# Substitutions in a nanobody against a Dikarya lectin

The nanobody covered a surface of a lectin from Dikarya where a loop rich in alanine and glycine lay beside charged and aromatic side chains. All structures and binding outcomes here were computed, and none was measured in an experiment.

Target sequence: MTTPKFTLTNAHTDHLPLPQNPLTGEAFTLTAKPRSDIWRTPATAGGRDDFTAPIYATRIPLKSFNRLKVTISADWKSQYAQGGLIFYYPDSTSPKTNSTNPVQWIKTGIEFEDNALFASVVVADPFSDWSLRPWGDSKITLEIERKRNGLWVYISGEGEGRSRGPFRQISWGFEGQDEGKEVVVGVFTAMPLPQEGAADGGELTVKFEGLELETI

Starting nanobody: EVQLVESGGRLVRTGGSLRLSCAASGFTLSDYQMGWFRQAPGKEREVVALINDSNGLKWHADFVKGRFTISRDNAKNTVYLQMNSLKPEDTAVYYCAAVDVMEYRGGDPDYYWGQGTQVTVSS

Backbone model:
Amino acid sequence: MTTPKFTLTNAHTDHLPLPQNPLTGEAFTLTAKPRSDIWRTPATAGGRDDFTAPIYATRIPLKSFNRLKVTISADWKSQYAQGGLIFYYPDSTSPKTNSTNPVQWIKTGIEFEDNALFASVVVADPFSDWSLRPWGDSKITLEIERKRNGLWVYISGEGEGRSRGPFRQISWGFEGQDEGKEVVVGVFTAMPLPQEGAADGGELTVKFEGLELETI
Amino acid sequence: EVQLVESGGRLVRTGGSLRLSCAASGFTLSDYQMGWFRQAPGKEREVVALINDSNGLKWHADFVKGRFTISRDNAKNTVYLQMNSLKPEDTAVYYCAAVDVMEYRGGDPDYYWGQGTQVTVSS
């Protein structure tokens, strides 16, 4: 497998430079502006269809995916401010939506919710299914990993009680891999709501360290 | 103050057409998910059509697909519902709605509602 090419999507025009190869271990940042999110709900729950967050990611065969890992940190200040790993199926469709956005995706990271910091995972197929776990730290290490037939999310951090542990399994994550299905994997930053008190609504800058992508 | 004012409801014959308008004030329309709902006598309010703020994607309920179209004009801060091939079953009060962005992840969105406009379809 050649070195994966990472592509930036949904960035605002004044974003900071990104490394050509983010897999060298060099830290980088990704900035989001207000009204950016990755979220989908059915019409009976508001009918949201957001795929507007900045994403820095690479497209690979699903069957070659083994593990994706990063450590993130930020100064989290606005409701629903988010950053972390994104794993989405660019050609996915569903009879439940006529959306032109990817209908199957996983995101995991930190999310600022109700004035507290949580470890967050959201899975869509095609609607968002959201889990939060109290975290309290502005920094987290995230992994998305193949374990036999399952796709797993792990979280870890520094300090007592933050050893690497499972957070979510997505049992359908590798469906279609033998039929040439592809996946886009990388990092994201999202800022659904403006920061209170900021003149232009503010912005969210997330730092990413130690990005790793393992293929098989 | 967020306000939504519907207009254009009237009596029409089966097979006729009608366009409803919803004038918004107190917010920028392009920043909100907008929708049309209806309520027939003795029935619960039901979603008819939605238009997404982020990508403009339109959703229409199956019972109006191919007949009704939601649209918006951000310069006029107005949302429309074009209603074609009207049936007596479409008789209802039609409400314009805007989603409160602070509550949209709560599962049951808090809507700002207009006063409603009556549509009556006669045989």
């Amino acid at each position: 497998m050649t070195t994966p090419k990472f592509t930036l999507t949904n960035a605002h025009t004044d974003h900071l430079p990104l490394p050509q190869n983010p897999l060298t271990g060099e830290a980088f940042t990704l900035t989001a502006k207000p009204r950016s999110d990755i979220w989908r709900t059915p019409a009976t729950a508001g009918g949201r269809d957001d795929f507007t967050a900045p994403i820095y990611a690479t497209r690979i065969p699903l069957k070659s995916f083994n593990r994706l890992k990063v450590t993130i940190s930020a100064d989290w200040k606005s409701q629903y401010a988010q950053g972390g790993l994104i794993f989405y199926y660019p050609d996915s469709t569903s009879p439940k939506t006529n959306s032109t956005n990817p209908v199957q995706w996983i995101k995991t990271g930190i999310e600022f919710e109700d004035n507290a910091l949580f470890a967050s995972v959201v899975v869509a197929d095609p609607f968002s299914d959201w889990s939060l776990r109290p975290w309290g730290d502005s920094k987290i290490t995230l992994e998305i990993e193949r374990k036999r037939n399952g796709l797993w999310v792990y979280i870890s951090g520094e300090g007592e009680g933050r050893s690497r542990g499972p957070f979510r399994q997505i049992s359908w994550g590798f469906e279609g891999q033998d039929e040439g299905k592809e996946v886009v994997v990388g990092v994201f930053t999202a800022m659904p709501l403006p920061q209170e008190g900021a003149a232009d609504g503010g912005e969210l800058t997330v730092k990413f360290e130690g990005l790793e992508l393992e293929t098989i | 103050e967020v306000q939504l004012v519907e207009s254009g409801g009237r009596l029409v014959r089966t097979g006729g057409s009608l366009r409803l308008s919803c004038a918004a004030s107190g917010f920028t329309l392009s920043d909100y998910q907008m929708g049309w709902f209806r309520q027939a006598p003795g029935k619960e309010r039901e979603v008819v059509a939605l238009i997404n703020d982020s990508n403009g994607l339109k959703w229409h309920a199956d019972f109006v697909k191919g007949r009704f179209t939601i649209s918006r004009d951000n310069a006029k801060n107005t949302v429309y519902l074009q209603m074609n091939s009207l049936k007596p079953e479409d008789t209802a009060v039609y409400y314009c709605a805007a989603v409160d962005v602070m509550e949209y992840r709560g599962g049951d969105p808090d809507y700002y509602w207009g006063q409603g406009t009556q549509v009556t379809v006669s045989s």

Numbering ran sequentially along each chain, not by an antibody scheme. Each mutant was made from, and compared with, the baseline: the best design up to that point.

## 1. Glu103 to Arg

Glu103 to Arg, in CDR3, was predicted to boost binding and entered the baseline. The glutamate had no lasting partner, whereas arginine lay against target Leu193. The pose shifted, with binder Asp100 gaining a salt bridge to target Arg35 and binder Asp53 losing one to target Arg48, so the benefit may have been partly indirect.

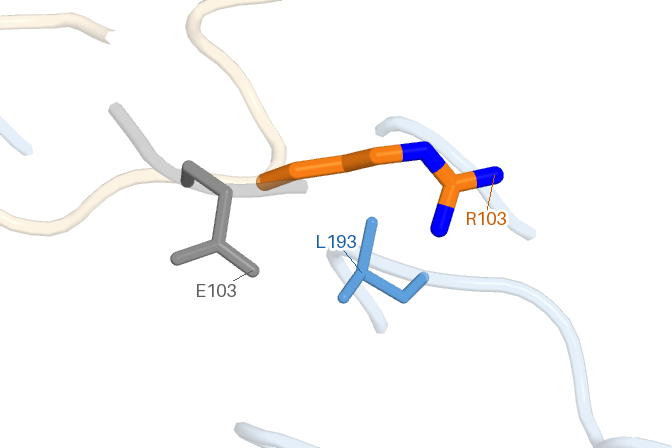
Glu103 to Arg beside target Leu193, with the old binder overlaid on the new pose, the old side chain gray, the new orange and the target residue blue. Dashes in these pictures mark polar contacts in a single prediction; only those that persist from model to model count as bonds in the text.

## 2. Met102 to Phe

Met102 to Phe, in CDR3, made binding less likely, by the model. Methionine rested on target Arg35, Pro192 and Leu193. The ring exchanged Leu193 for target Arg48 and Asp50, and perhaps fitted less well than a flexible chain.

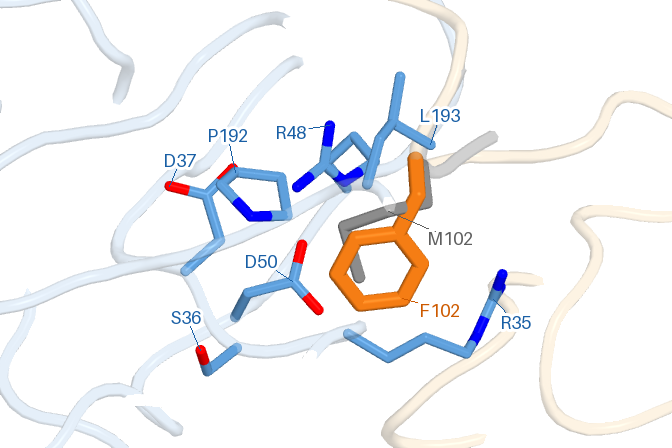
Met102 to Phe among target Arg35, Arg48, Asp50, Pro192 and Leu193.

## 3. Met102 to Ile

Met102 to Ile was predicted to diminish binding. Isoleucine kept only the contact with target Leu193, and the pose moved. Its shorter, branched chain probably could not span the same surface.

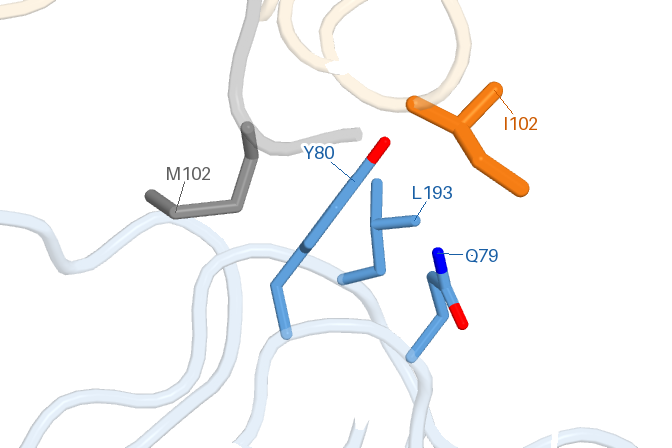
Met102 to Ile near target Tyr80 and Leu193, with the old binder overlaid on the new pose.

## 4. Arg103 to Ala and Arg105 to Ile

With Arg103 to Ala and Arg105 to Ile, the nanobody was far less likely to bind, by the model, and could not be placed reliably. Binder Arg103 had touched target Leu193, while binder Arg105 had formed salt bridges to target Asp37 and Glu111 and lain against Trp39, Tyr80 and Trp130. Losing that charge pairing was a plausible cause, but the substitutions were not separated.

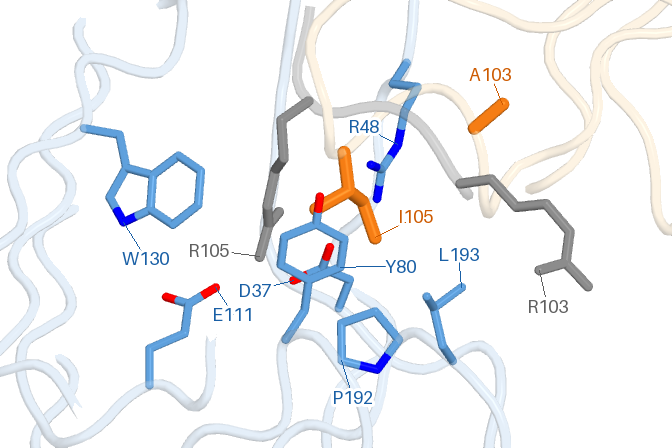
Arg103 to Ala and Arg105 to Ile, with target Asp37, Tyr80, Glu111, Trp130 and Leu193.

## 5. Val101 to Gln

Val101 to Gln left predicted binding about the same, and the baseline kept valine. Packing against target Gly46 and Arg48 gave way to a backbone hydrogen bond with Arg48, apparently an even trade.

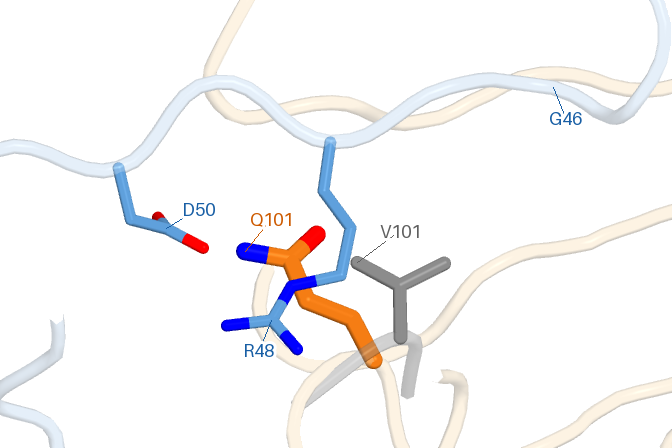
Val101 to Gln near target Gly46, Arg48 and Asp50.

## 6. Tyr104 to Thr

Tyr104 to Thr made binding more likely, by the model, and was carried forward. The tyrosine backbone had hydrogen-bonded to target Arg48; threonine instead settled against target Gly46. Binder Asn55 also gained a hydrogen bond to the backbone of target Gly47. A small, neutral side chain may have suited the close approach to this loop.

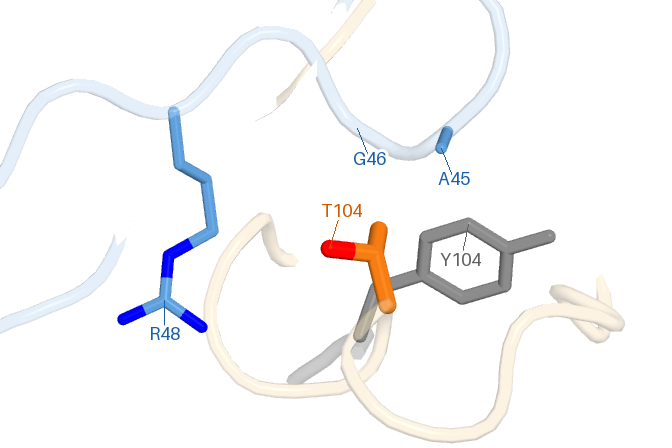
Tyr104 to Thr beside target Ala45, Gly46 and Arg48.

## 7. Met102 to Asp

Met102 to Asp was predicted to diminish binding sharply. In an altered pose, aspartate reached target Leu193 but no longer Arg35 or Pro192. A short, charged group was probably a poor replacement for methionine's nonpolar length.

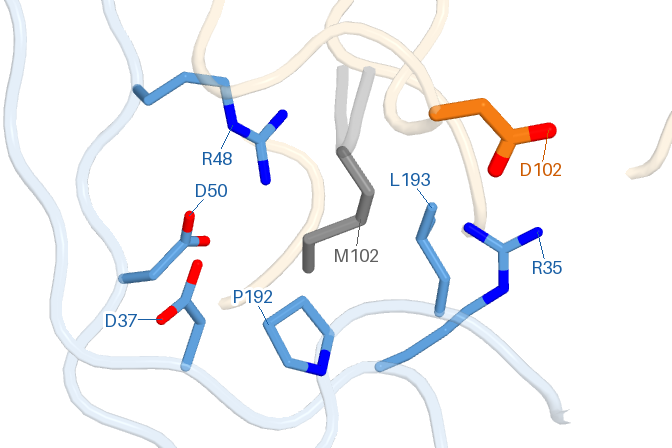
Met102 to Asp among target Arg35, Asp37, Pro192 and Leu193.

## 8. Leu57 to Gln

The CDR2 mutant Leu57 to Gln was less likely to bind, by the model. Leucine had covered target Ala43 and Gly47, whereas glutamine only grazed Gly47, and binder Asn55 lost its hydrogen bond there. This patch appeared to prefer a nonpolar partner.

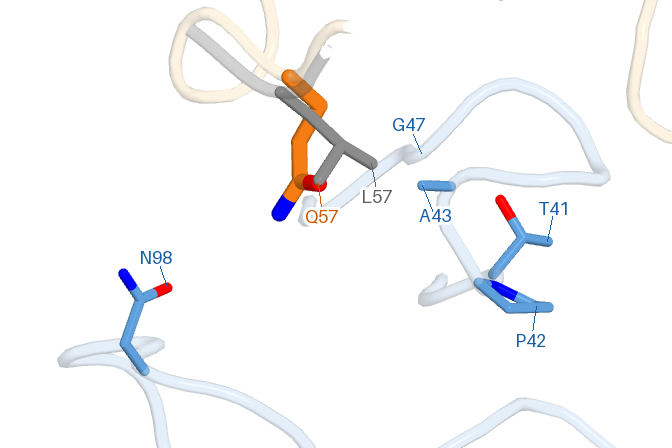
Leu57 to Gln near target Ala43, Gly47 and Asn98.

## 9. Thr104 to Glu

Thr104 to Glu greatly diminished predicted binding. Like the earlier tyrosine, glutamate made a backbone hydrogen bond to target Arg48 without resting on Gly46. Binder Asn52 and Asn55 lost hydrogen bonds to the target loop's backbone. Both larger side chains thus trailed threonine, although the contacts did not explain the size of this loss.

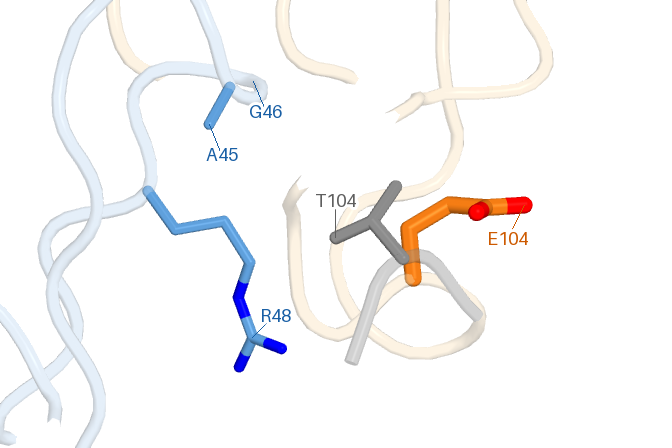
Thr104 to Glu beside target Ala45, Gly46 and Arg48.

## 10. Leu29 to Phe and Asp53 to Trp

Together, Leu29 to Phe and Asp53 to Trp were predicted to boost binding, and both joined the baseline. Neither residue at CDR1 position 29 engaged the target steadily, nor did binder Asp53. Tryptophan lay against target Arg35 and hydrogen-bonded to Asp50, as suits an aromatic ring bearing an NH group. The pose shifted, and binder Leu50 met target Ala43. The contacts pointed to tryptophan, but neither substitution was tested alone.

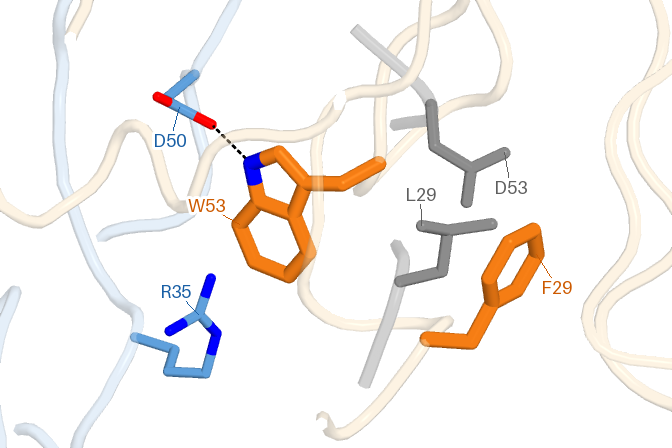
Asp53 to Trp and Leu29 to Phe, with target Arg35 and Asp50.

## 11. Leu50 to Ala and Tyr111 to Phe

Combining Leu50 to Ala with Tyr111 to Phe made binding much less likely, by the model. Leucine's packing against target Ala43 disappeared, as did tyrosine's glancing contact with target Gly46. This mutant alone could not apportion the loss.

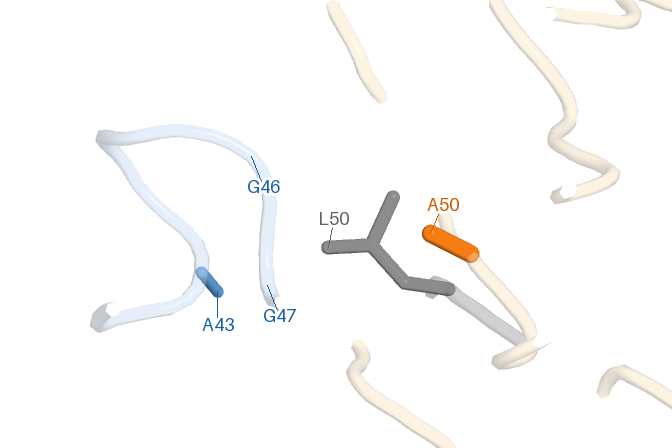
Leu50 to Ala near target Ala43, Gly46 and Gly47.

## 12. Trp53 to Glu and Val101 to Leu

Trp53 to Glu with Val101 to Leu was predicted to diminish binding severely. Glutamate kept none of tryptophan's contacts with target Arg35 and Asp50. Leucine touched target Gly46 and Arg48 but lacked valine's backbone hydrogen bond to Arg48. Either substitution could have contributed.

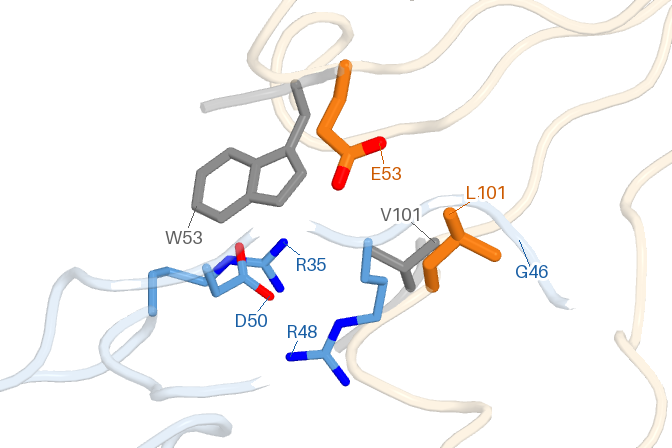
Trp53 to Glu and Val101 to Leu, with target Arg35, Gly46, Arg48 and Asp50.

## 13. Asp31 to Gln and Pro109 to His

The mutant carrying Asp31 to Gln and Pro109 to His was less likely to bind, by the model. Neutral glutamine retained the packing and backbone hydrogen bond to target Arg35 but gave up the salt bridge. Histidine met target Gly46, where proline had met Ala45. Binder Trp53 also lost its hydrogen bond to target Asp50. The lost charge may have mattered, but its effect was not isolated.

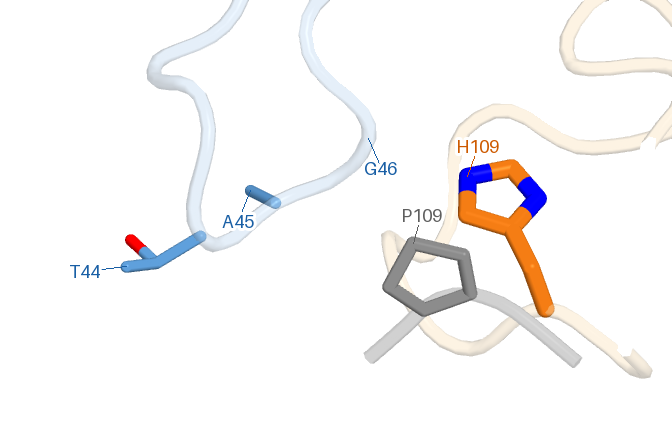
Pro109 to His beside target Thr44, Ala45 and Gly46.

## 14. Leu50 to Ala

On its own, Leu50 to Ala diminished predicted binding. Alanine was apparently too short to reach target Ala43, and a new hydrogen bond from binder Ser54 to target Asp50 did not compensate. The drop was smaller than in mutant 11, suggesting that Tyr111 to Phe had added to that loss.

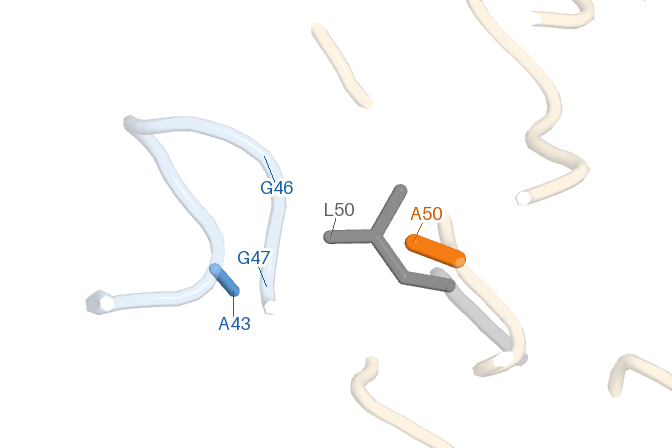
Leu50 to Ala with target Ala43, Gly46 and Gly47.

## 15. Met102 to Glu

Met102 to Glu left the nanobody far less likely to bind, by the model. In this baseline, methionine touched target Arg35, Asp37 and Pro192. Glutamate reached target Pro192 and Leu193 and formed a salt bridge with Arg48, but sat close to Asp37 and Asp50. Repulsion from those target acids probably outweighed the new pairing.

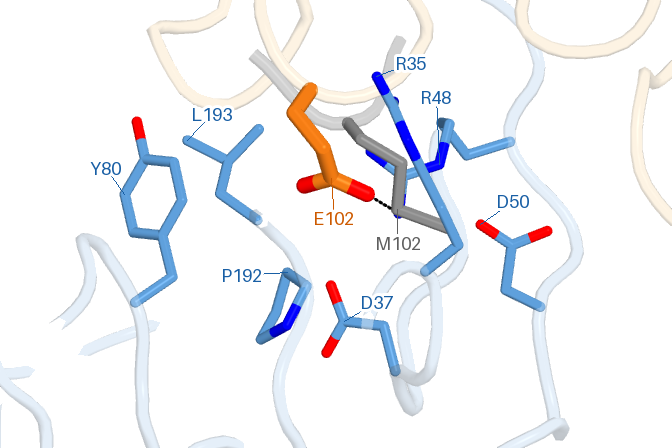
Met102 to Glu among target Asp37, Arg48, Asp50, Pro192 and Leu193.

## 16. Asn52 to Phe

Asn52 to Phe was predicted to diminish binding. A hydrogen bond to the backbone of target Gly47 was replaced by packing against Gly47 and Asp49, and neighboring CDR2 contacts rearranged. The target backbone seemed better served by an amide than by a nonpolar ring.

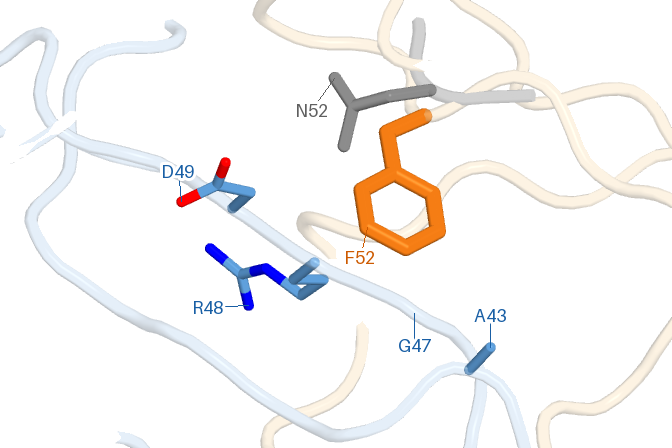
Asn52 to Phe near target Gly47, Arg48 and Asp49.

## 17. Asn55 to Ile

With Asn55 to Ile, binding was less likely, by the model. Asparagine had hydrogen-bonded to target Asp49, whereas isoleucine only brushed that residue and Gly47. The pose changed and binder Leu50 left target Ala43, suggesting that the polar contact had helped position CDR2.

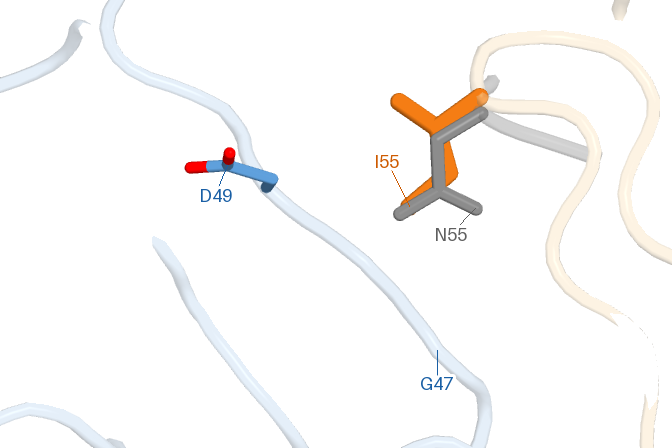
Asn55 to Ile beside target Gly47 and Asp49, with the old binder overlaid on the new pose.

## The final design and the target's preferences

Mutant 10 was the best overall, carrying Leu29 to Phe, Asp53 to Trp, Glu103 to Arg and Tyr104 to Thr. By the model, it was far more likely to bind than the starting nanobody, and its interface was predicted with confidence.

Final sequence: EVQLVESGGRLVRTGGSLRLSCAASGFTFSDYQMGWFRQAPGKEREVVALINWSNGLKWHADFVKGRFTISRDNAKNTVYLQMNSLKPEDTAVYYCAAVDVMRTRGGDPDYYWGQGTQVTVSS

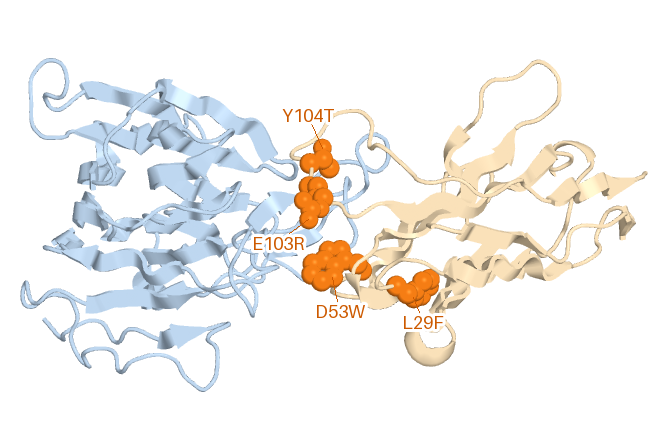
The whole final complex, with the target pale blue, the binder pale orange and side chains that differ from the start as orange spheres.

In CDR3, the predictions favored flexible, uncharged Met102 against target Arg35, Asp37 and Pro192, long Arg103 against target Leu193, and small, neutral Thr104. Binder Arg105 paired with target Asp37 and Glu111 amid aromatic rings, while binder Asp31, Trp53 and Asp100 surrounded target Arg35. Support for binder positions 31, 53 and 105 came only from contacts and double mutants, and position 100 was never varied.

In CDR2, the predictions favored nonpolar Leu50 and Leu57 for packing, with Asn52 and Asn55 hydrogen-bonding to target Gly47 and Asp49. They weighed against hydrophobic replacements for those asparagines, a shorter residue at binder position 50, glutamine at 57, and a ring or branch at 102. Among single substitutions, they weighed most heavily against acidic side chains at binder positions 102 and 104.